A minibinder for bacterial cytidine deaminase

How does a small helical protein hold on to a surface that is part oily and part charged? This site on bacterial cytidine deaminase, the enzyme that converts cytidine to uridine, presents leucines, alanines and a phenylalanine alongside glutamates and exposed loop backbone. Covering nonpolar groups is generally favorable, but any polar group that loses its water needs a new partner.

Here is the target: MSLRPEELIAAASAARKRAYAPYSLFPVGAALLTATGKVYTGCNIENASYGLTVCAERVAVFQAVAAGEREFLALAVVGGKDAPSFPCGACRQVLAEFASELEIFIGRPGGPWIRRTLKELLPDTFIMK

And here is the starting binder, 63 residues long: NPSGVSLAAMLRDALLNEADSPGMIQELADLYKEVKARPDADTPATKEEFHRRIQEIIERYSQ

Structure prediction before any mutation:
């Protein structure tokens, strides 16, 4: 098994298939690489009260933190077919709590992927570091 | 190694681009944990040592 960007994206794609997204019909998967060399996955979990919805990225973060992880290196996110699915502002802020140099690979089902850093995606958000 | 590159960035690059087995992944992660815990972790000398030891791991797994 390797941790190449393509493999991290593949893990996110697999996680996307388990999403509970009956309200948006927009499943998203995420795969988070930590400094211990482990990968944690997540998928969005929607709720009829949409404020209670948890995004794929946060599910992956919660699992990693609950397992004792504190330092994140890379994240893959796979969502819609028509456009790249960037992490939302709330997810970006949650990720920023644990990583200042996170690389983010944003993929589409069966399509190409692009690379961004968390810093590139957070120019207007609060950063304590 | 360039002075602007962090230990975390070196680990990330090795894991994403060079690591191809669970054993190699674990060795790189363990090395990072060791080096990061040092009081001189952020010095150029420690960064150069980390880079060298990453290359040694890569070479051993390529044999």

Every structure and binding outcome that follows is a computational prediction, and none comes from an assay.

In the starting model, the binder's first two helices face the site. Each design makes one or more swaps in the current lead, meaning the best binder so far, and is compared with it.

Design 1. If Glu18Tyr/Met24Glu were made, binding would probably be severely compromised. Neither Glu18 in the binder's first helix nor Met24 in its second has a lasting contact with the target, and the variant cannot be placed reliably. The contacts do not explain the loss, and we keep the starting binder.

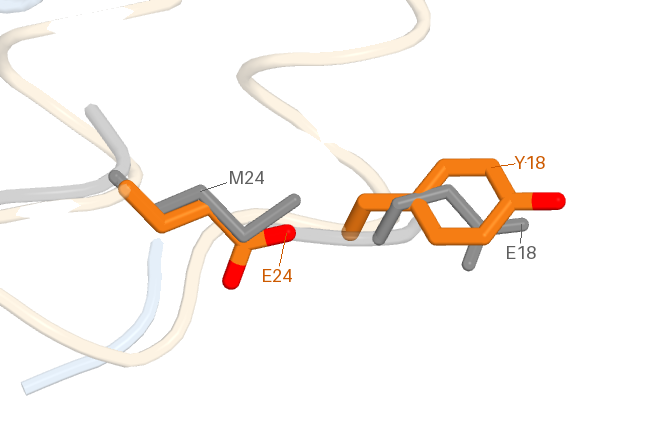
Glu18Tyr/Met24Glu is overlaid on the earlier pose, with old side chains gray and new ones orange; target residues, blue in close-ups, are too distant to appear here. In every panel, a dashed line is a polar contact in that particular model; the discussion ignores those that don't recur across predictions.

Design 2. What Leu15Glu/Asn17Tyr is predicted to produce is far weaker binding. In the current lead's first helix, Leu15 rests against the target's Leu3 and Leu33, while Asn17 only grazes the target's Arg4. The variant has no dependable pose and is dropped. Putting a carboxylate against two leucines is a plausible cause, although we cannot separate the two swaps.

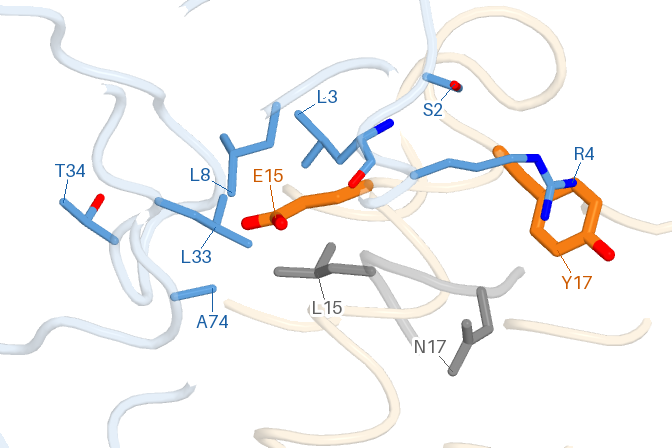
Leu15Glu/Asn17Tyr is overlaid on the earlier pose, near target residues including Leu3, Arg4 and Leu33.

Design 3. In our computational screen, Ser6Lys/Leu16Trp is predicted to weaken binding greatly. Ser6, in a binder loop, hydrogen-bonds to the target's Glu101, and Leu16, in the first helix, lies against the target's Leu33 and Phe105. No convincing arrangement emerges after the swaps, so neither is kept. A lost serine bond, an oversized indole ring or both could be responsible.

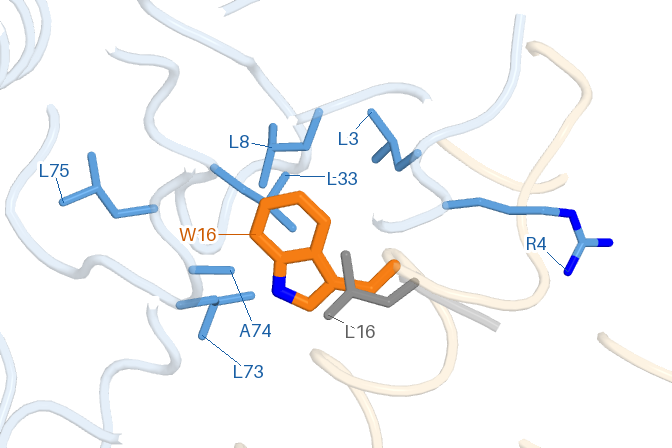
Leu16Trp is overlaid on the earlier pose, with target residues including Leu3, Leu33, Leu73 and Ala74.

Design 4. The complex with the binder bearing Ala29Ser is likely much looser than with the current lead. Ala29, in the second helix, sits against the target's Thr36, and with serine there the binder's placement becomes uncertain. Notice that we have added just one oxygen. Perhaps the hydroxyl sheds water without finding a partner, or perhaps serine weakens the helix. Alanine stays.

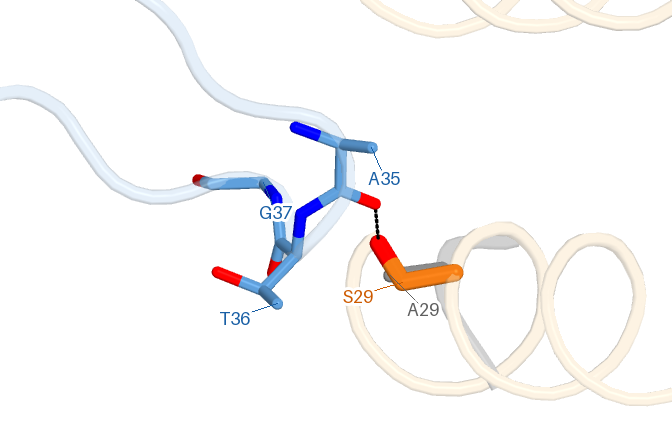
Ala29Ser appears beside the target's Ala35, Thr36 and Gly37.

Design 5. If we made Arg12Gln, binding would probably suffer badly. From the first helix, Arg12 leans on the target's Leu73 and Glu103, forms a salt bridge with that glutamate, and hydrogen-bonds to the backbone of the target's Glu101. The variant gives no trustworthy pose. Glutamine is shorter and neutral, so it presumably lacks the reach and charge that suit this acidic patch, and we keep arginine.

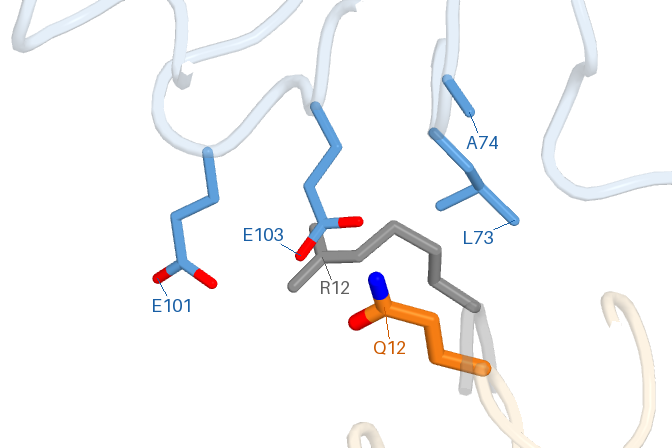
Arg12Gln is overlaid on the earlier pose, with the target's Leu73, Ala74, Glu101 and Glu103.

Design 6. What Ala8Tyr/Leu11Met produces, by prediction, is essentially unaltered binding. Both swaps lie in the first helix. Where Ala8 merely brushes the target's Leu73, Tyr8 spreads over the target's Glu71, Phe72, Leu73, Ala99 and Glu101 and hydrogen-bonds to the Phe72 backbone. However, Met11 hardly reaches the target's Ala35 and Leu73, which Leu11 covers, and the binder's Ser6 loses its bond to Glu101. Gains and losses may cancel, and the current lead stands.

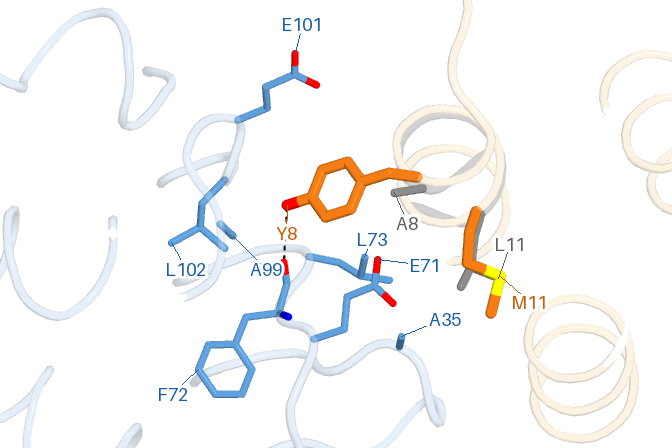
Ala8Tyr/Leu11Met is shown with target residues including Ala35, Glu71, Phe72, Leu73 and Glu101.

Design 7. Our screen predicts that Glu18Tyr alone weakens binding sharply. The binder's Glu18 has no persistent partner on the target, and the tyrosine variant cannot be positioned with confidence, so the contacts offer no reason. We set it aside, noting that the loss in design 1 need not have come from Met24Glu.

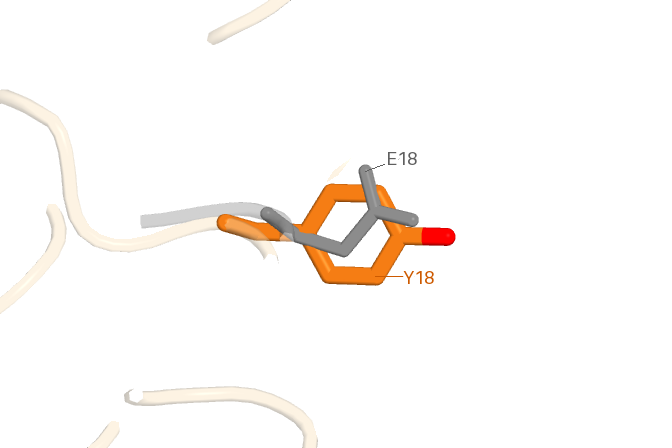
Glu18Tyr is overlaid on the earlier pose, with no target residue near enough to draw.

Design 8. The complex with the binder bearing Glu18Tyr/Glu34Arg is likely tighter than with the current lead. Tyr18 now just brushes the target's Arg4, while position 34, in the second helix, holds no steady contact before or after. Elsewhere, Ser21 in a binder loop gains a backbone-to-backbone hydrogen bond with the target's Met1. Since Glu18Tyr alone fares so poorly, Arg34 appears to make the difference in this setting, perhaps by making the binder less negative toward an acidic site. Both swaps are carried forward.

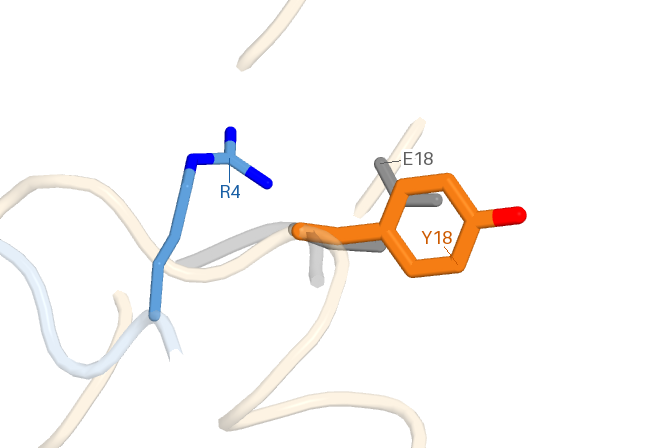
Glu18Tyr is shown beside the target's Arg4.

Design 9. If Ala9Gly/Asp20Gly were introduced, binding would probably be compromised. Position 9, in the first helix, skims the target's Glu101 with either residue. Asp20, in a binder loop, lightly touches the target's Met1, Ser2 and Arg4, and Gly20 loses that touch. With so little contact at stake, glycine's flexibility may be the cost, making the bound shape harder to hold. Neither swap is kept.

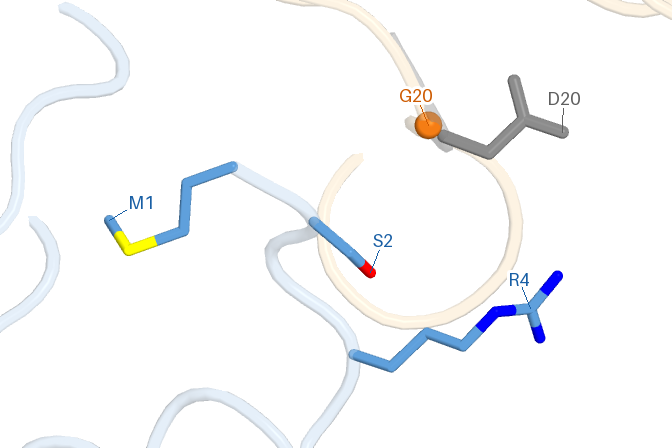
Asp20Gly is shown with the target's Met1, Ser2 and Arg4.

Design 10. What Thr46Ala is expected to give is much the same binding. This position is in the binder's third helix, and neither residue engages the target, which fits an indifferent result. Threonine remains.

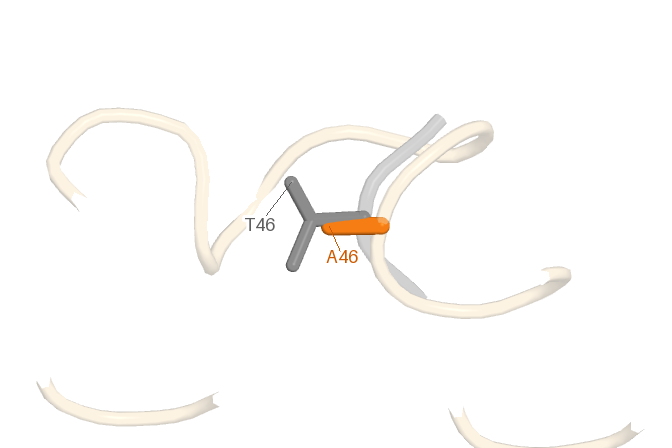
Thr46Ala is shown with no target residue within drawing distance.

Design 11. In the computational screen, Tyr18Ile is predicted to leave binding about unchanged. Isoleucine, like tyrosine, makes only glancing contact with the target's Arg4. The current lead therefore seems not to need an aromatic ring here, though with nothing gained we retain Tyr18.

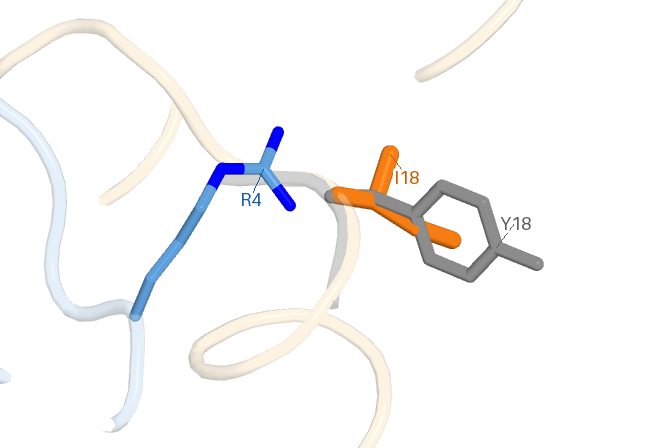
Tyr18Ile appears next to the target's Arg4.

Design 12. With Leu16Trp, the complex is likely far looser than with the current lead, where Leu16 now rests on the target's Ala74 and Phe105. Tryptophan keeps those neighbors, adds the target's Leu3, Arg4, Pro5, Leu33 and Glu103, and hydrogen-bonds to the Leu3 backbone. But the binder's Arg12 loses its bond to the target's Glu101 backbone, and the binder's Leu15 leaves the target's Leu33. Even moving the binder's Asp13 away from the like charge of the target's Glu103 does not compensate. The bulky ring probably displaces the helix, making its own contacts at its neighbors' expense. Leucine stays.

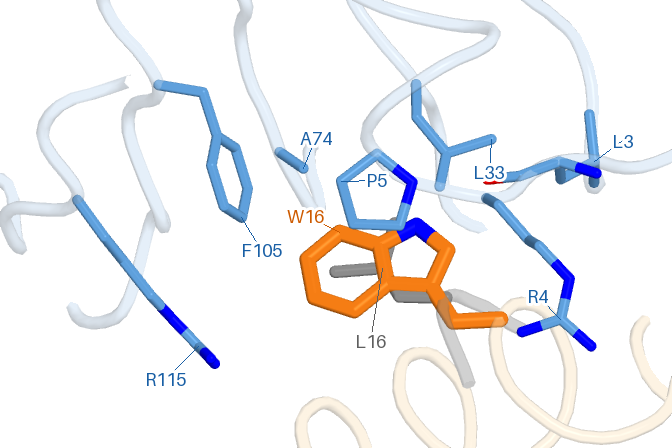
Leu16Trp is shown among target residues including Leu3, Pro5, Leu33, Ala74 and Phe105.

Design 13. If Tyr18Glu/Thr46Val were made, binding would probably be almost untouched. Glu18 grazes the target's Arg4 as tyrosine does, and the binder's position 46 remains out of contact. The bond between the binder's Ser21 and the target's Met1 disappears at no evident cost. This again points to Arg34 as the useful part of design 8, although that swap is not tested alone. The current lead is unchanged.

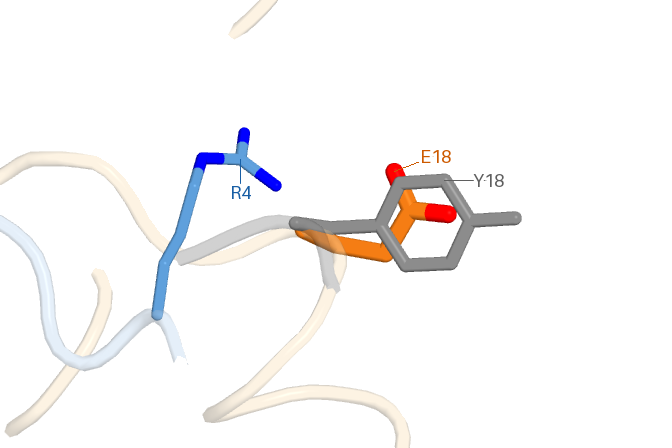
Tyr18Glu is drawn with the target's Arg4.

Design 14. What Ala9Gln yields in the model is weaker binding. Glutamine reaches from the first helix to lie against the target's Glu101, which alanine scarcely meets, and the binder's Ser21 loses its bond to the target's Met1. Design 13 loses that bond harmlessly, so the contacts do not settle the cause. Alanine favors helices more than glutamine or glycine does, which may matter here, and we keep it.

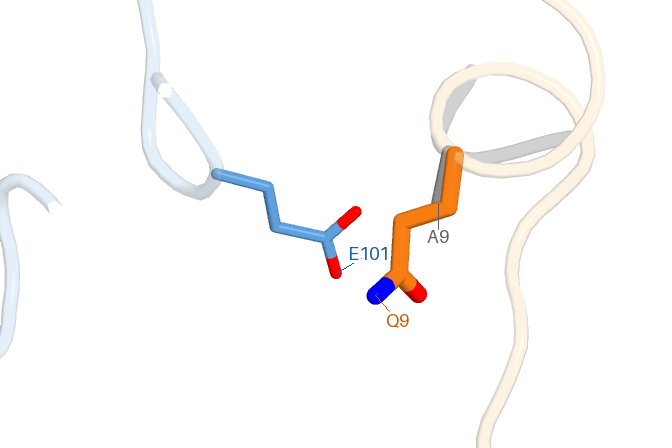
Ala9Gln is shown beside the target's Glu101.

Design 15. Our screen predicts that Ile25Glu weakens binding severely. Ile25, in the second helix, fits against the target's Leu3 and Gly37, whereas glutamate retains only Leu3. The binder also loses backbone hydrogen bonds from Asn17 to the target's Arg4 and from Ser21 to the target's Met1. A charge on this nonpolar spot plausibly unsettles the hold on the target's N-terminal segment, so isoleucine stays.

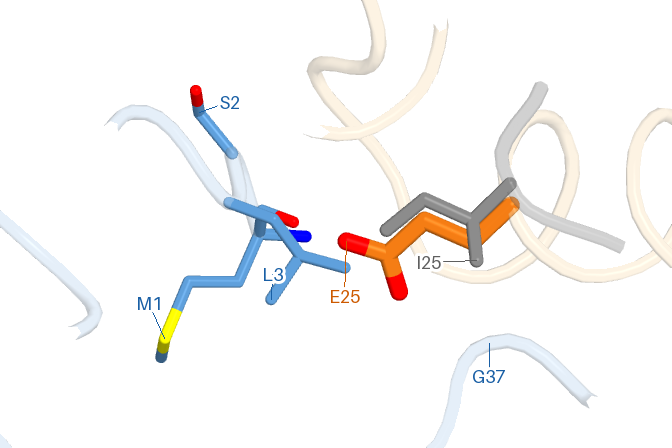
Ile25Glu is shown with the target's Met1, Ser2, Leu3 and Gly37.

Design 16. The complex with the binder bearing Leu15Tyr is likely tighter than with the current lead. From the first helix, tyrosine preserves leucine's contacts with the target's Leu3 and Leu33, extends to its Ala35, Gly37 and Leu73, and hydrogen-bonds to the backbone of Ala35 and Gly37. The binder's Leu16 also gains contact with the target's Pro5. Tyrosine seems to suit both chemistries here, with a ring for the leucines and a hydroxyl for the loop. We keep this swap.

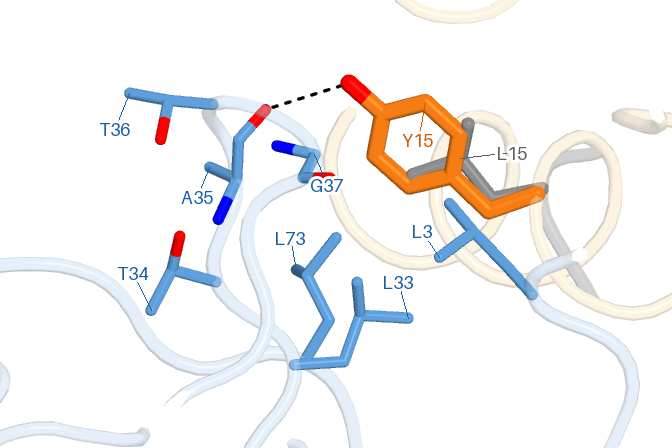
Leu15Tyr is shown with target residues including Leu3, Leu33, Ala35, Gly37 and Leu73.

That makes design 16 the best overall. It carries Leu15Tyr/Glu18Tyr/Glu34Arg, has a confidently modelled interface, and is predicted to bind far better than the starting binder.

Here is its sequence: NPSGVSLAAMLRDAYLNYADSPGMIQELADLYKRVKARPDADTPATKEEFHRRIQEIIERYSQ

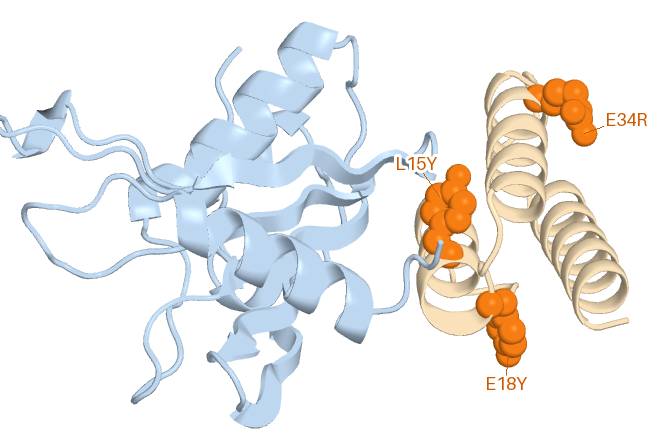
The whole final complex shows the target in pale blue and the binder in pale orange, with the Leu15Tyr/Glu18Tyr/Glu34Arg side chains as orange spheres.

So what does this target want? The predictions favor a nonpolar binder face with well-placed polar groups. On the first helix, that means tyrosine at 15 to span leucines and loop backbone, arginine at 12 for the acidic patch, and a leucine-sized residue at 16. On the second, it means nonpolar isoleucine at 25 and small alanine at 29. The final model also sets the binder's Leu11 against the target's Ala35 and Leu73, its Ser6 against the target's Glu101, and its Tyr32 and Lys36 against the target's Glu71, though none of these is tested singly.

Outside that core, the predictions favor alanine at binder position 9 and, more tentatively, arginine at 34. Position 46 tolerates the swaps tried, as does 18 once Arg34 is present. They argue against carboxylates on the nonpolar face, serine at 29, glutamine at 12, paired glycines at 9 and 20, and tryptophan at 16, where added bulk appears to cost the neighboring residues their contacts.